# Minibinder design against a CMP/dCMP-type deaminase domain protein

The target is a CMP/dCMP-type deaminase domain-containing protein from the 50 kb inversion clade of legumes. Its binding site combines helical surfaces with neighboring loops.

Target sequence: MKTVMEEINVIKAKDGTVAVASAFAGHKEAIKDRDHKFLRKAIEEAYKGVECEDGGPFGAIIVCNDEIVAASHNMVLRNTDPTAHAEVTVIREACRKLKQIELSECEIYASCEPCPMCFGAIHLSRVKVRSKIWAL

Starting binder, 88 residues: DKPAVRTMLYTIQMLENKRMSYEEVAKHVKLAFKYFKKVPKKEYKKILRAFIKYLKKASKDKKLSKETKKDIRKIRRIFIKELKKVSQ

Here is the predicted structure of the unmutated complex.
């Protein structure tokens, strides 16, 4: 099953402007209602950030023991900080609120796949990522 | 702008899965258009055409209810209107 990302990648390759190899290959995964619930919240946060002009439509939440402990969106424009991605921002907020530097008991949900920088932050904080939800 | 496209794709998939209403998704899509106006016009048109094509296929998916397919056609019309604005 094709996604819009696969269509866009094909268009860019045909155009010759950007050649992007997609890692997705019609991947099927069991996505729990719980995952849909939290992904919806990350998406809602993404659009809050656009509406208030903090940045692009990128949102993330951190869930610990089935509770949302932090929700953030892209703050690049508001903070004048190119590293203020939703994932980095929410990890900092969760760590601050929980007074912890590790989030190994928590999960992160994001409205899009994290970039390499954000994966680094996820790795350092030990927060679990639900990568299967980006294969929808 | 791959990440913003991915967020919008997941937003539409929430409509397909009945996790968001048409009204919620339409609002979110229109907000995303405000962001995409900062993207080069040629790239923005490619994104809009890709979504128009995707939404056409989704509106014919026999696994989706008639109501969901109707809502998908409404979202597709929003994308078509935006493409016309961008194209003059």
């Amino acid at each position: 099953m094709k996604t819009v990302m696969e269509e866009i990648n094909v268009i860019k390759a045909k155009d010759g402007t950007v050649a992007v190899a997609s890692a997705f290959a019609g991947h099927k995964e069991a996505i729990k209602d719980r995952d849909h619930k939290f992904l919806r919240k990350a998406i809602e946060e993404a659009y809050k950030g656009v509406e208030c002009e903090d940045g692009g439509p990128f949102g993330a939440i951190i869930v610990c023991n089935d509770e949302i402990v932090a929700a953030s969106h892209n703050m690049v424009l508001r903070n004048t900080d190119p590293t203020a991605h939703a994932e980095v921002t929410v990890i900092r907020e969760a760590c601050r609120k929980l007074k912890q530097i590790e989030l190994s008991e928590c999960e992160i949900y994001a409205s899009c796949e994290p970039c390499p920088m954000c994966f680094g932050a996820i790795h350092l904080s030990r927060v679990k990522v639900r990568s299967k939800i980006w294969a929808l | 702008d791959k990440p913003a496209v991915r967020t919008m794709l997941y937003t539409i998939q929430m409509l397909e899965n009945k996790r968001m209403s048409y009204e919620e998704v339409a609002k979110h899509v229109k907000l995303a258009f405000k962001y995409f106006k900062k993207v080069p016009k040629k790239e923005y048109k490619k994104i809009l055409r890709a979504f128009i094509k995707y939404l056409k296929k989704a509106s014919k998916d026999k696994k989706l209810s008639k109501e969901t397919k109707k809502d998908i056609r409404k979202i597709r019309r929003i994308f078509i209107k935006e493409l016309k604005k961008v194209s003059q």

At the start, binder helix 1 runs past the target loops carrying P57, F58 and S111 to E113. Helices 1 and 2 both meet the target helix bearing R40, I43 and Y47, while helix 3 touches target I8.

All structures and binding outcomes here are predicted, and none is measured. Each mutant is built on and compared with the parent sequence, meaning the best design so far. Target residues are labeled as such, and all others belong to the binder.

## Helices 2 and 3 and the edges of the site

The first mutant combines K27H and Y35V. K27 grazes target E51, and Y35 rests on target G56 and P57. Carrying both mutations, the binder is predicted to interact far more weakly than the parent sequence. No reliable pose emerges. Valine may be too short to cover the loop as the aromatic ring does, though K27H could share the blame.

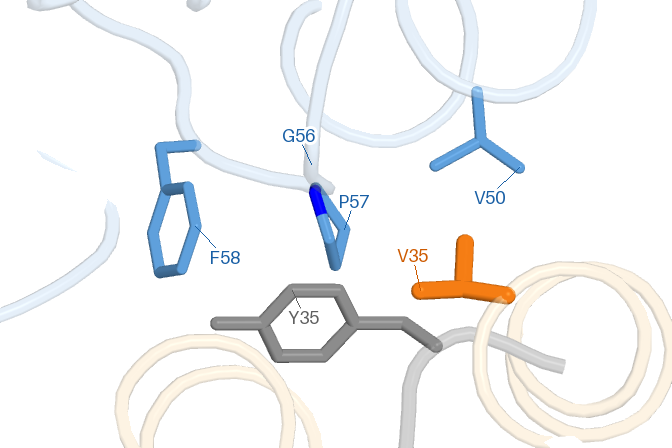
Y35V beside target V50, G56, P57 and F58, with the old side chain gray, the new one orange and target residues blue. Throughout, dashed lines are the polar contacts of just the one model drawn; the text counts only contacts that most of the models share.

D1N and E43D alter an aspartate that brushes target F58 and a glutamate with no lasting target contact. In the prediction, they leave the binder about as potent at binding as the parent sequence. Neither new side chain settles against the target, which plausibly explains the tolerance. The parent sequence stays as it is.

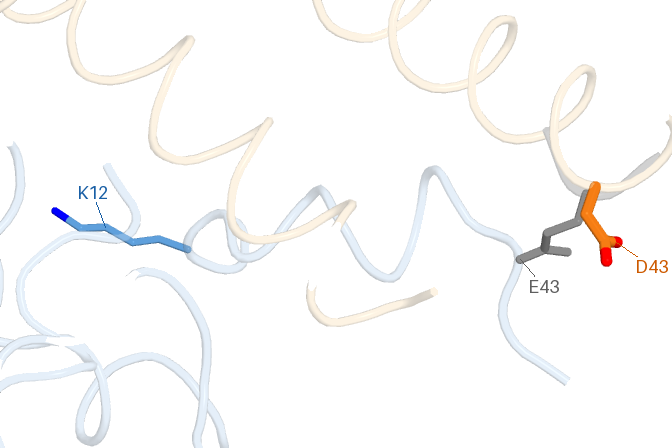
E43D, shown with target K12.

H28M replaces a helix 2 histidine that lies against target Y47. The predicted effect is a tighter hold on the target. Methionine keeps that contact and also reaches target E44, probably because its flexible, nonpolar chain can follow the helix surface. H28M enters the parent sequence.

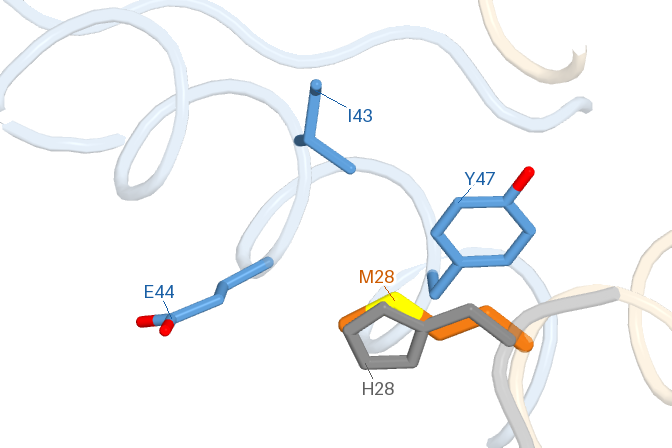
H28M beside target I43, E44 and Y47.

E43G and A50G remove two helix 3 side chains, which in the current parent skim target M1 and touch target M5, respectively. The pair appears to have almost no effect on computed binding. Neither glycine keeps a steady contact, suggesting that these peripheral interactions contribute little. The mutations are not carried forward.

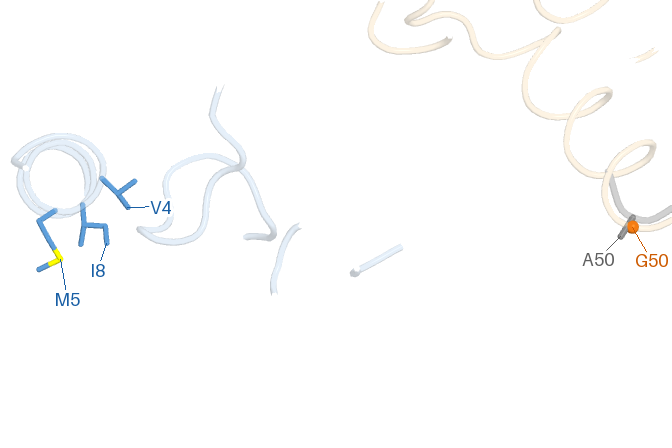
A50G near target V4, M5 and I8.

M8E changes a methionine at the fringe of target Y47, and M28F changes the one lying on target E44 and Y47. All told, this mutant is predicted to bind far more weakly, and it cannot be placed with confidence. A new charge in a nonpolar setting or a rigid ring at position 28 could be responsible.

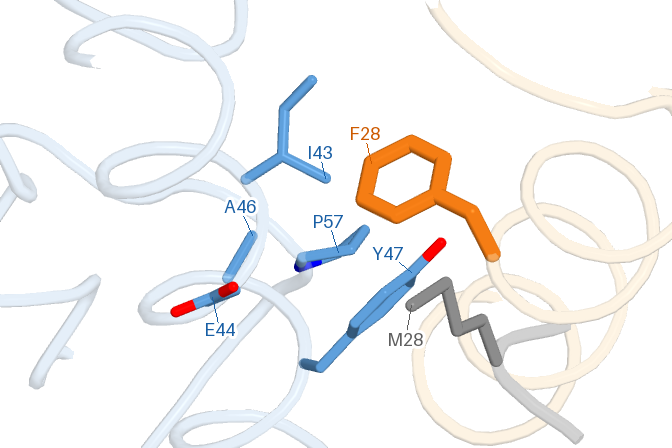
M28F among target I43, E44, Y47 and P57.

## Helix 1 and the loop that follows it

Y10W comes with K46V. Y10 lies against target S111 and W134 and hydrogen-bonds to the latter's backbone, while K46 touches target M1. With these mutations, the modelled interaction is weaker than that of the parent sequence. The binder shifts, bringing W10 onto target L39, I43 and I133, and V46 onto target I8 and I11. The bulkier indole may force a poorer fit, although its effect is not isolated.

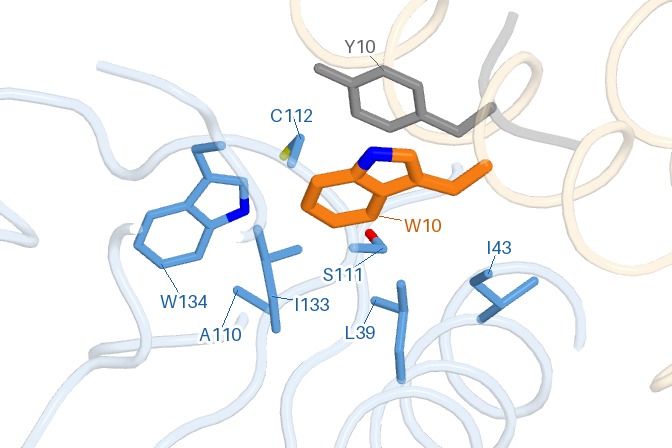
Y10W with target L39, I43, S111, I133 and W134.

M14G and N17F replace a methionine nestled against target L39, R40 and I43 and an asparagine that just reaches target H36. They are expected to make the binder far less potent at binding. No dependable pose is available to explain why. Glycine may destabilize helix 1 as well as removing a side chain, or phenylalanine may crowd the target.

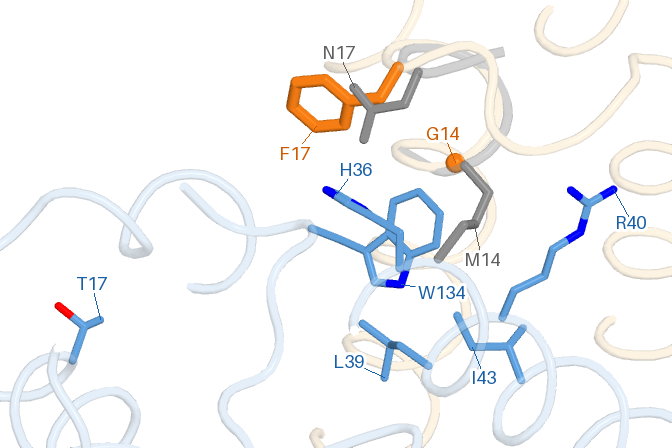
M14G and N17F near target H36, L39, R40 and I43.

R19V is paired with the reversion M28H. R19 forms a salt bridge with target D33, touches target H36 and makes a backbone hydrogen bond to target R40; M28 spans target E44 and Y47. The computed hold is about the same. V19 leans on target H36 and R40 and keeps the backbone bond, while H28 loses target E44. Since methionine is favored at position 28 when tested alone, valine may be offsetting its loss. This mutant is not adopted.

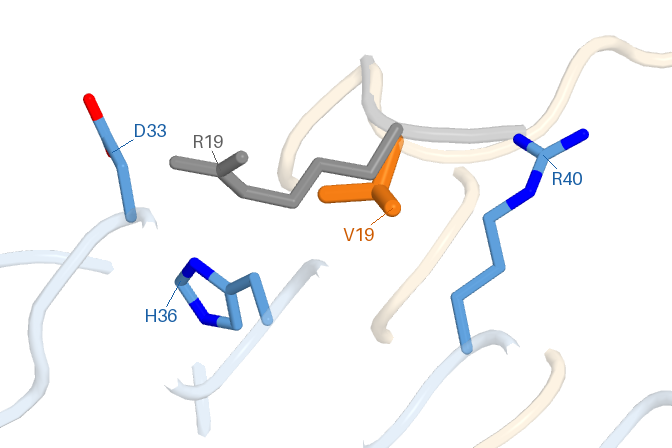
R19V beside target D33, H36 and R40.

P3A and K63R change a proline seated on target F58 and C112 and a loop lysine with no steady partner. Together they appear to impair predicted binding severely. A3 touches the same target residues and R63 remains unengaged, so the contacts do not explain the drop.

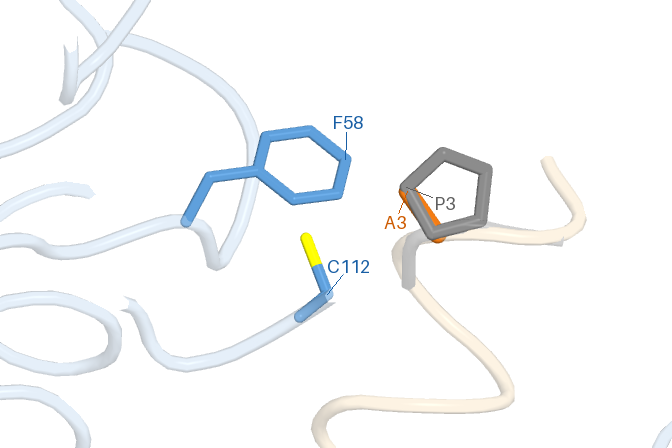
P3A against target F58 and C112.

## Around target P57 and Y47

Q13R and Y35W alter a glutamine touching target L136 and the tyrosine over target G56 and P57. Overall, this mutant is predicted to bind more strongly. R13 hydrogen-bonds to the backbone of target L136, and W35 extends its coverage to target G55 and L77. Y10 also gains a hydrogen bond to target E113. The long donor side chain and the broader ring could each help, since glycine-rich loops expose backbone for a flat ring to lie on. Both mutations join the parent sequence.

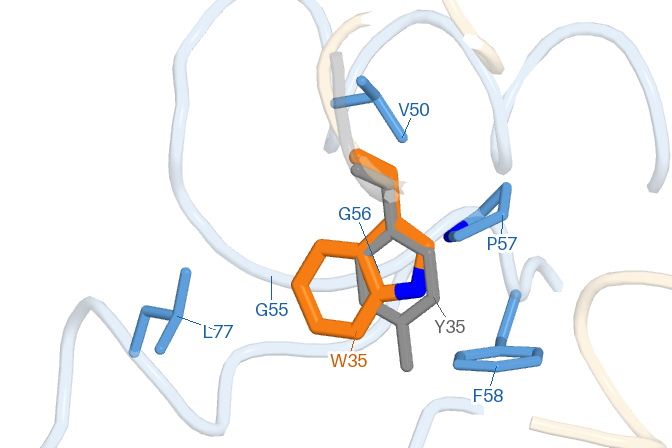
Y35W with target G55, G56, P57 and L77.

A4F changes an alanine tucked against target P57 and F58, while W35Y reverts the tryptophan covering target G55 to P57 and L77. Carrying these, the binder forms a much weaker predicted interaction. The pose moves, with F4 on target Y47 and P57 and Y35 on target V50 and P57. R6 loses its salt bridge to target E113, and T7 its hydrogen bond to the target P57 backbone. Phenylalanine may wedge helix 1 out of place, and the smaller ring at position 35 may add to the cost.

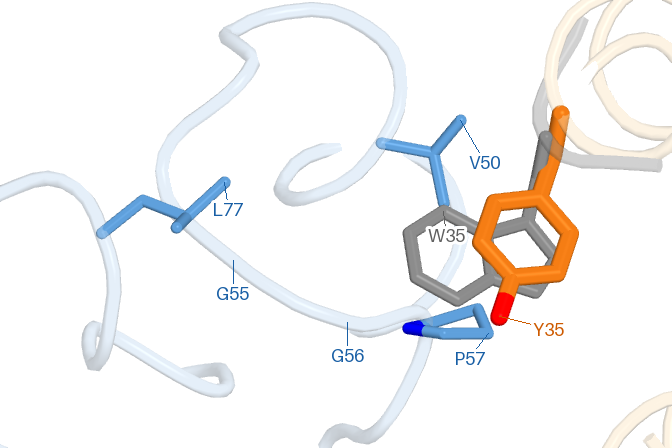
W35Y near target V50, G55, G56, P57 and L77.

T11I and R13K alter two hydrogen-bonding residues. T11 contacts target I43 and Y47 and bonds to that tyrosine, while R13 bonds to the target L136 backbone. The pair is predicted to leave the binder far less potent at binding, with no trustworthy pose. Isoleucine lacks threonine's hydroxyl and lysine has less reach than arginine, so either polar link could be the critical loss.

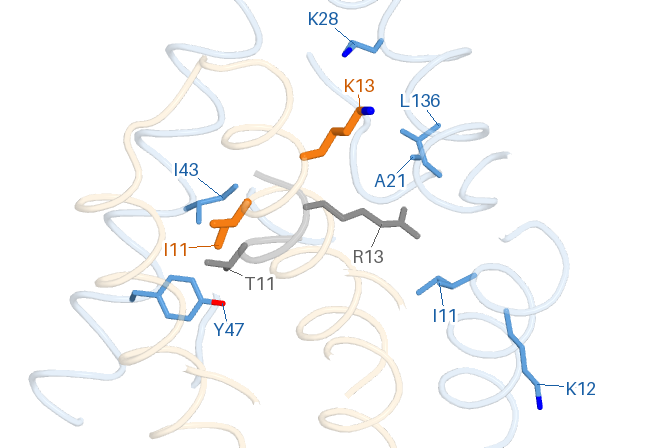
R13K and T11I with target I43, Y47 and L136.

T7V stands alone. T7 fits among target Y47, P57 and S111, hydrogen-bonding to the serine and to the proline's backbone. The modelled hold becomes far looser. V7 contacts target I43, Y47 and S111 but makes neither bond, and A4 loses target F58. Valine is nearly threonine's shape, with a methyl in place of the hydroxyl, so the hydroxyl very likely anchors this part of helix 1.

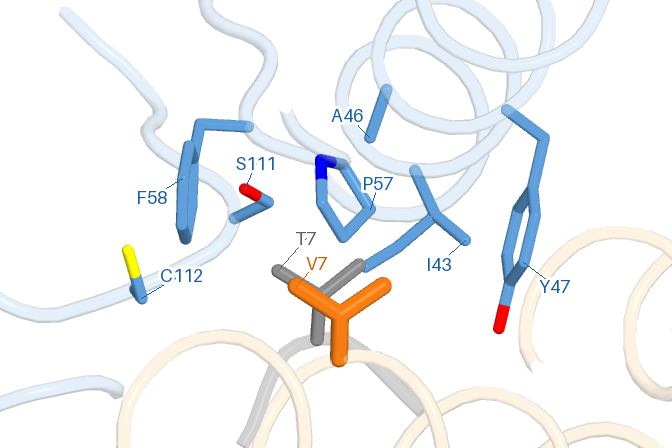
T7V among target I43, Y47, P57 and S111.

M8I and L9Y replace a methionine that grazes target Y47 and a leucine resting on target I11. The mutations appear to impair binding in the prediction. Binder I8 still only brushes target Y47, while Y9 meets target M5 and I8, and T11 loses target I43. The larger ring or the β-branched isoleucine may disturb how helix 1 sits.

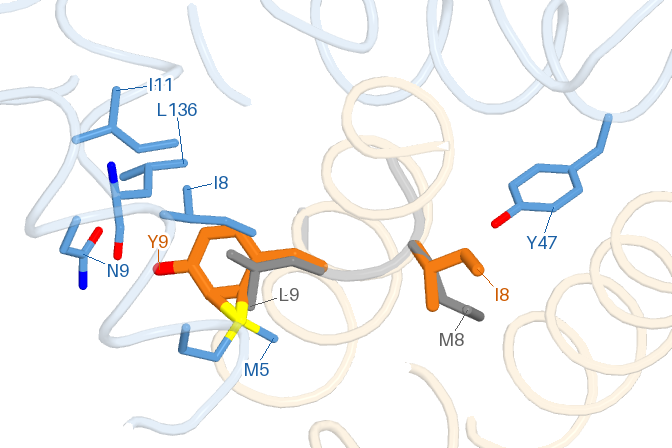
L9Y and M8I near target M5, I8, I11 and Y47.

T7V returns alongside M20Y. T7 bonds to target P57 and S111, and M20 lies on target R40 and I43. Taken together, the mutant is computed to bind far more weakly, and its placement is uncertain. Because T7V alone is so costly, this says little about tyrosine at position 20.

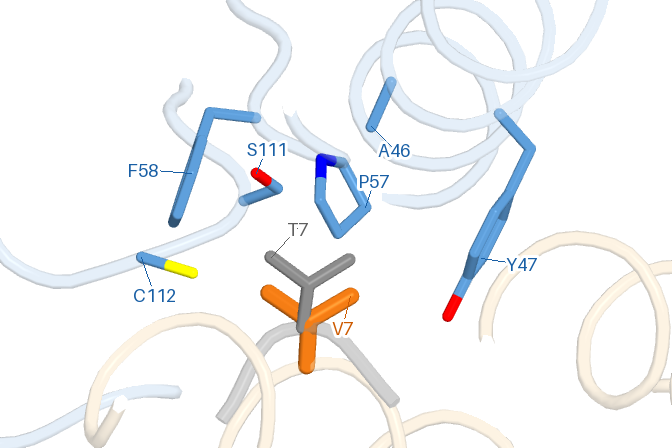
T7V with target Y47, P57, F58 and S111.

## Around target H36 and the target's C-terminal end

M8L is combined with R19V. M8 has only a glancing contact with target Y47. R19 pairs with target D33, hydrogen-bonds to target H36 and bonds through its backbone to target R40. With both mutations, the predicted interaction is stronger than that of the parent sequence. L8 remains marginal, while V19 sits against target H36 and R40 and preserves the backbone bond. Elsewhere, N17 settles on target H36 and K34 gains a salt bridge to target E53. As in the earlier R19V mutant, the bridge to target D33 seems dispensable, though helix-friendly leucine may also contribute. Both mutations are kept.

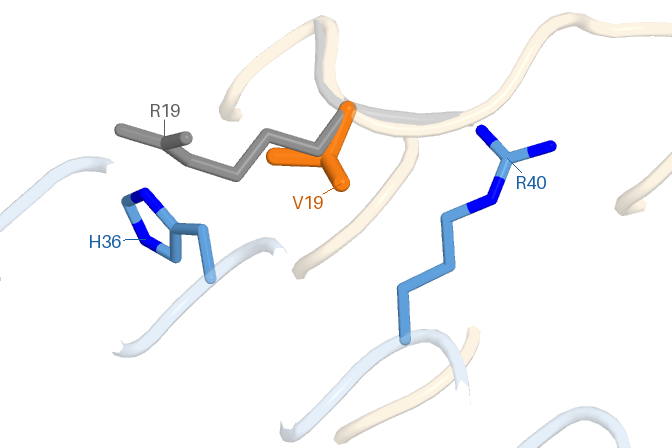
R19V beside target H36 and R40, with the old binder laid onto the new pose.

Y10I and M14E change neighboring turns of helix 1. Y10 contacts target C112, E113 and W134, bonding to the glutamate and to the tryptophan's backbone; M14 rests on target L39, R40 and I43. The pair is predicted to render the binder more potent at binding. The pose shifts: I10 nests among target L39, W134 and L136, and E14 hydrogen-bonds to target H36. L9 now reaches target L136, and R13 bonds to the backbones of target I133 and A135. A compact hydrophobic residue and a polar partner for the histidine may together let helix 1 engage the target's C-terminal end more closely. Both are retained.

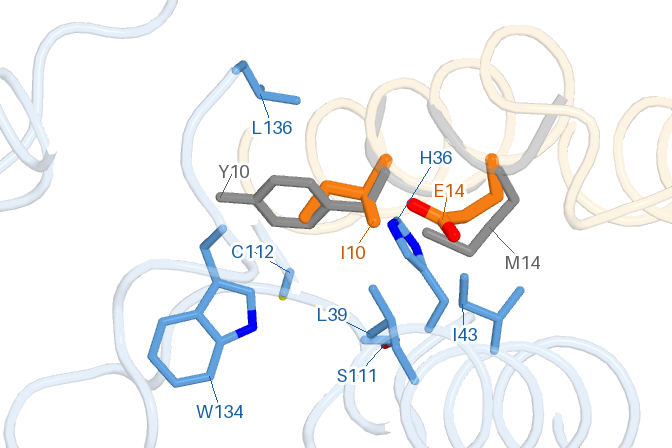
Y10I and M14E among target H36, L39, I43, W134 and L136.

## The interface as a whole

The best design carries M8L, Y10I, Q13R, M14E, R19V, H28M and Y35W. It has a confidently modelled interface and is predicted to bind far better than the starting binder.

Final sequence: DKPAVRTLLITIRELENKVMSYEEVAKMVKLAFKWFKKVPKKEYKKILRAFIKYLKKASKDKKLSKETKKDIRKIRRIFIKELKKVSQ

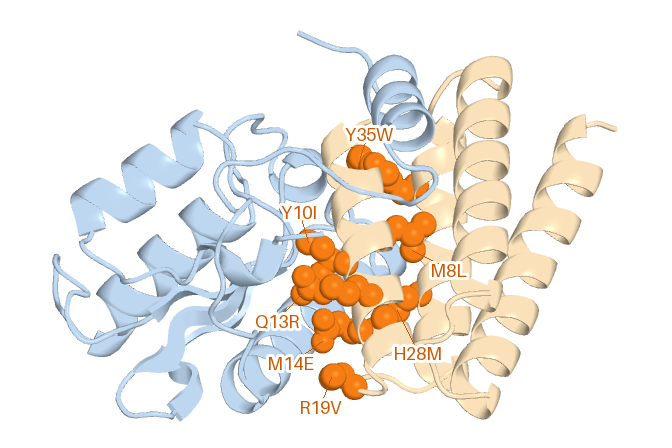
The whole final complex, with the target pale blue, the binder pale orange and side chains that differ from the start as orange spheres.

The predictions favor a helix 1 held by well-placed hydrogen bonds amid nonpolar packing. The clearest case is T7, whose hydroxyl serves target P57 and S111. Paired mutants give less direct support for threonine at 11 against target Y47, arginine at 13 reaching the target's C-terminal backbone, and isoleucine at 10 combined with glutamate at 14. P3 and the small A4 cover target F58, while R6 pairs with target E113.

On helix 2, they favor a flexible methionine at 28 along target I43, E44 and Y47, the only gain traced to a single mutation. A broad aromatic at 35 appears to suit target G55 to P57 and L77. In the loop, valine at 19 is enough to keep the backbone bond to target R40, and helix 3 positions 43 and 50 seem to matter little.

The firmest predicted warning is against removing the hydroxyl at 7. Other changes to avoid, each seen only alongside a second mutation, are bulky rings at 4, 9, 17 or 28, tryptophan at 10, smaller residues at 35, glycine at 14, glutamate or isoleucine at 8, and replacement of P3, T11 or R13.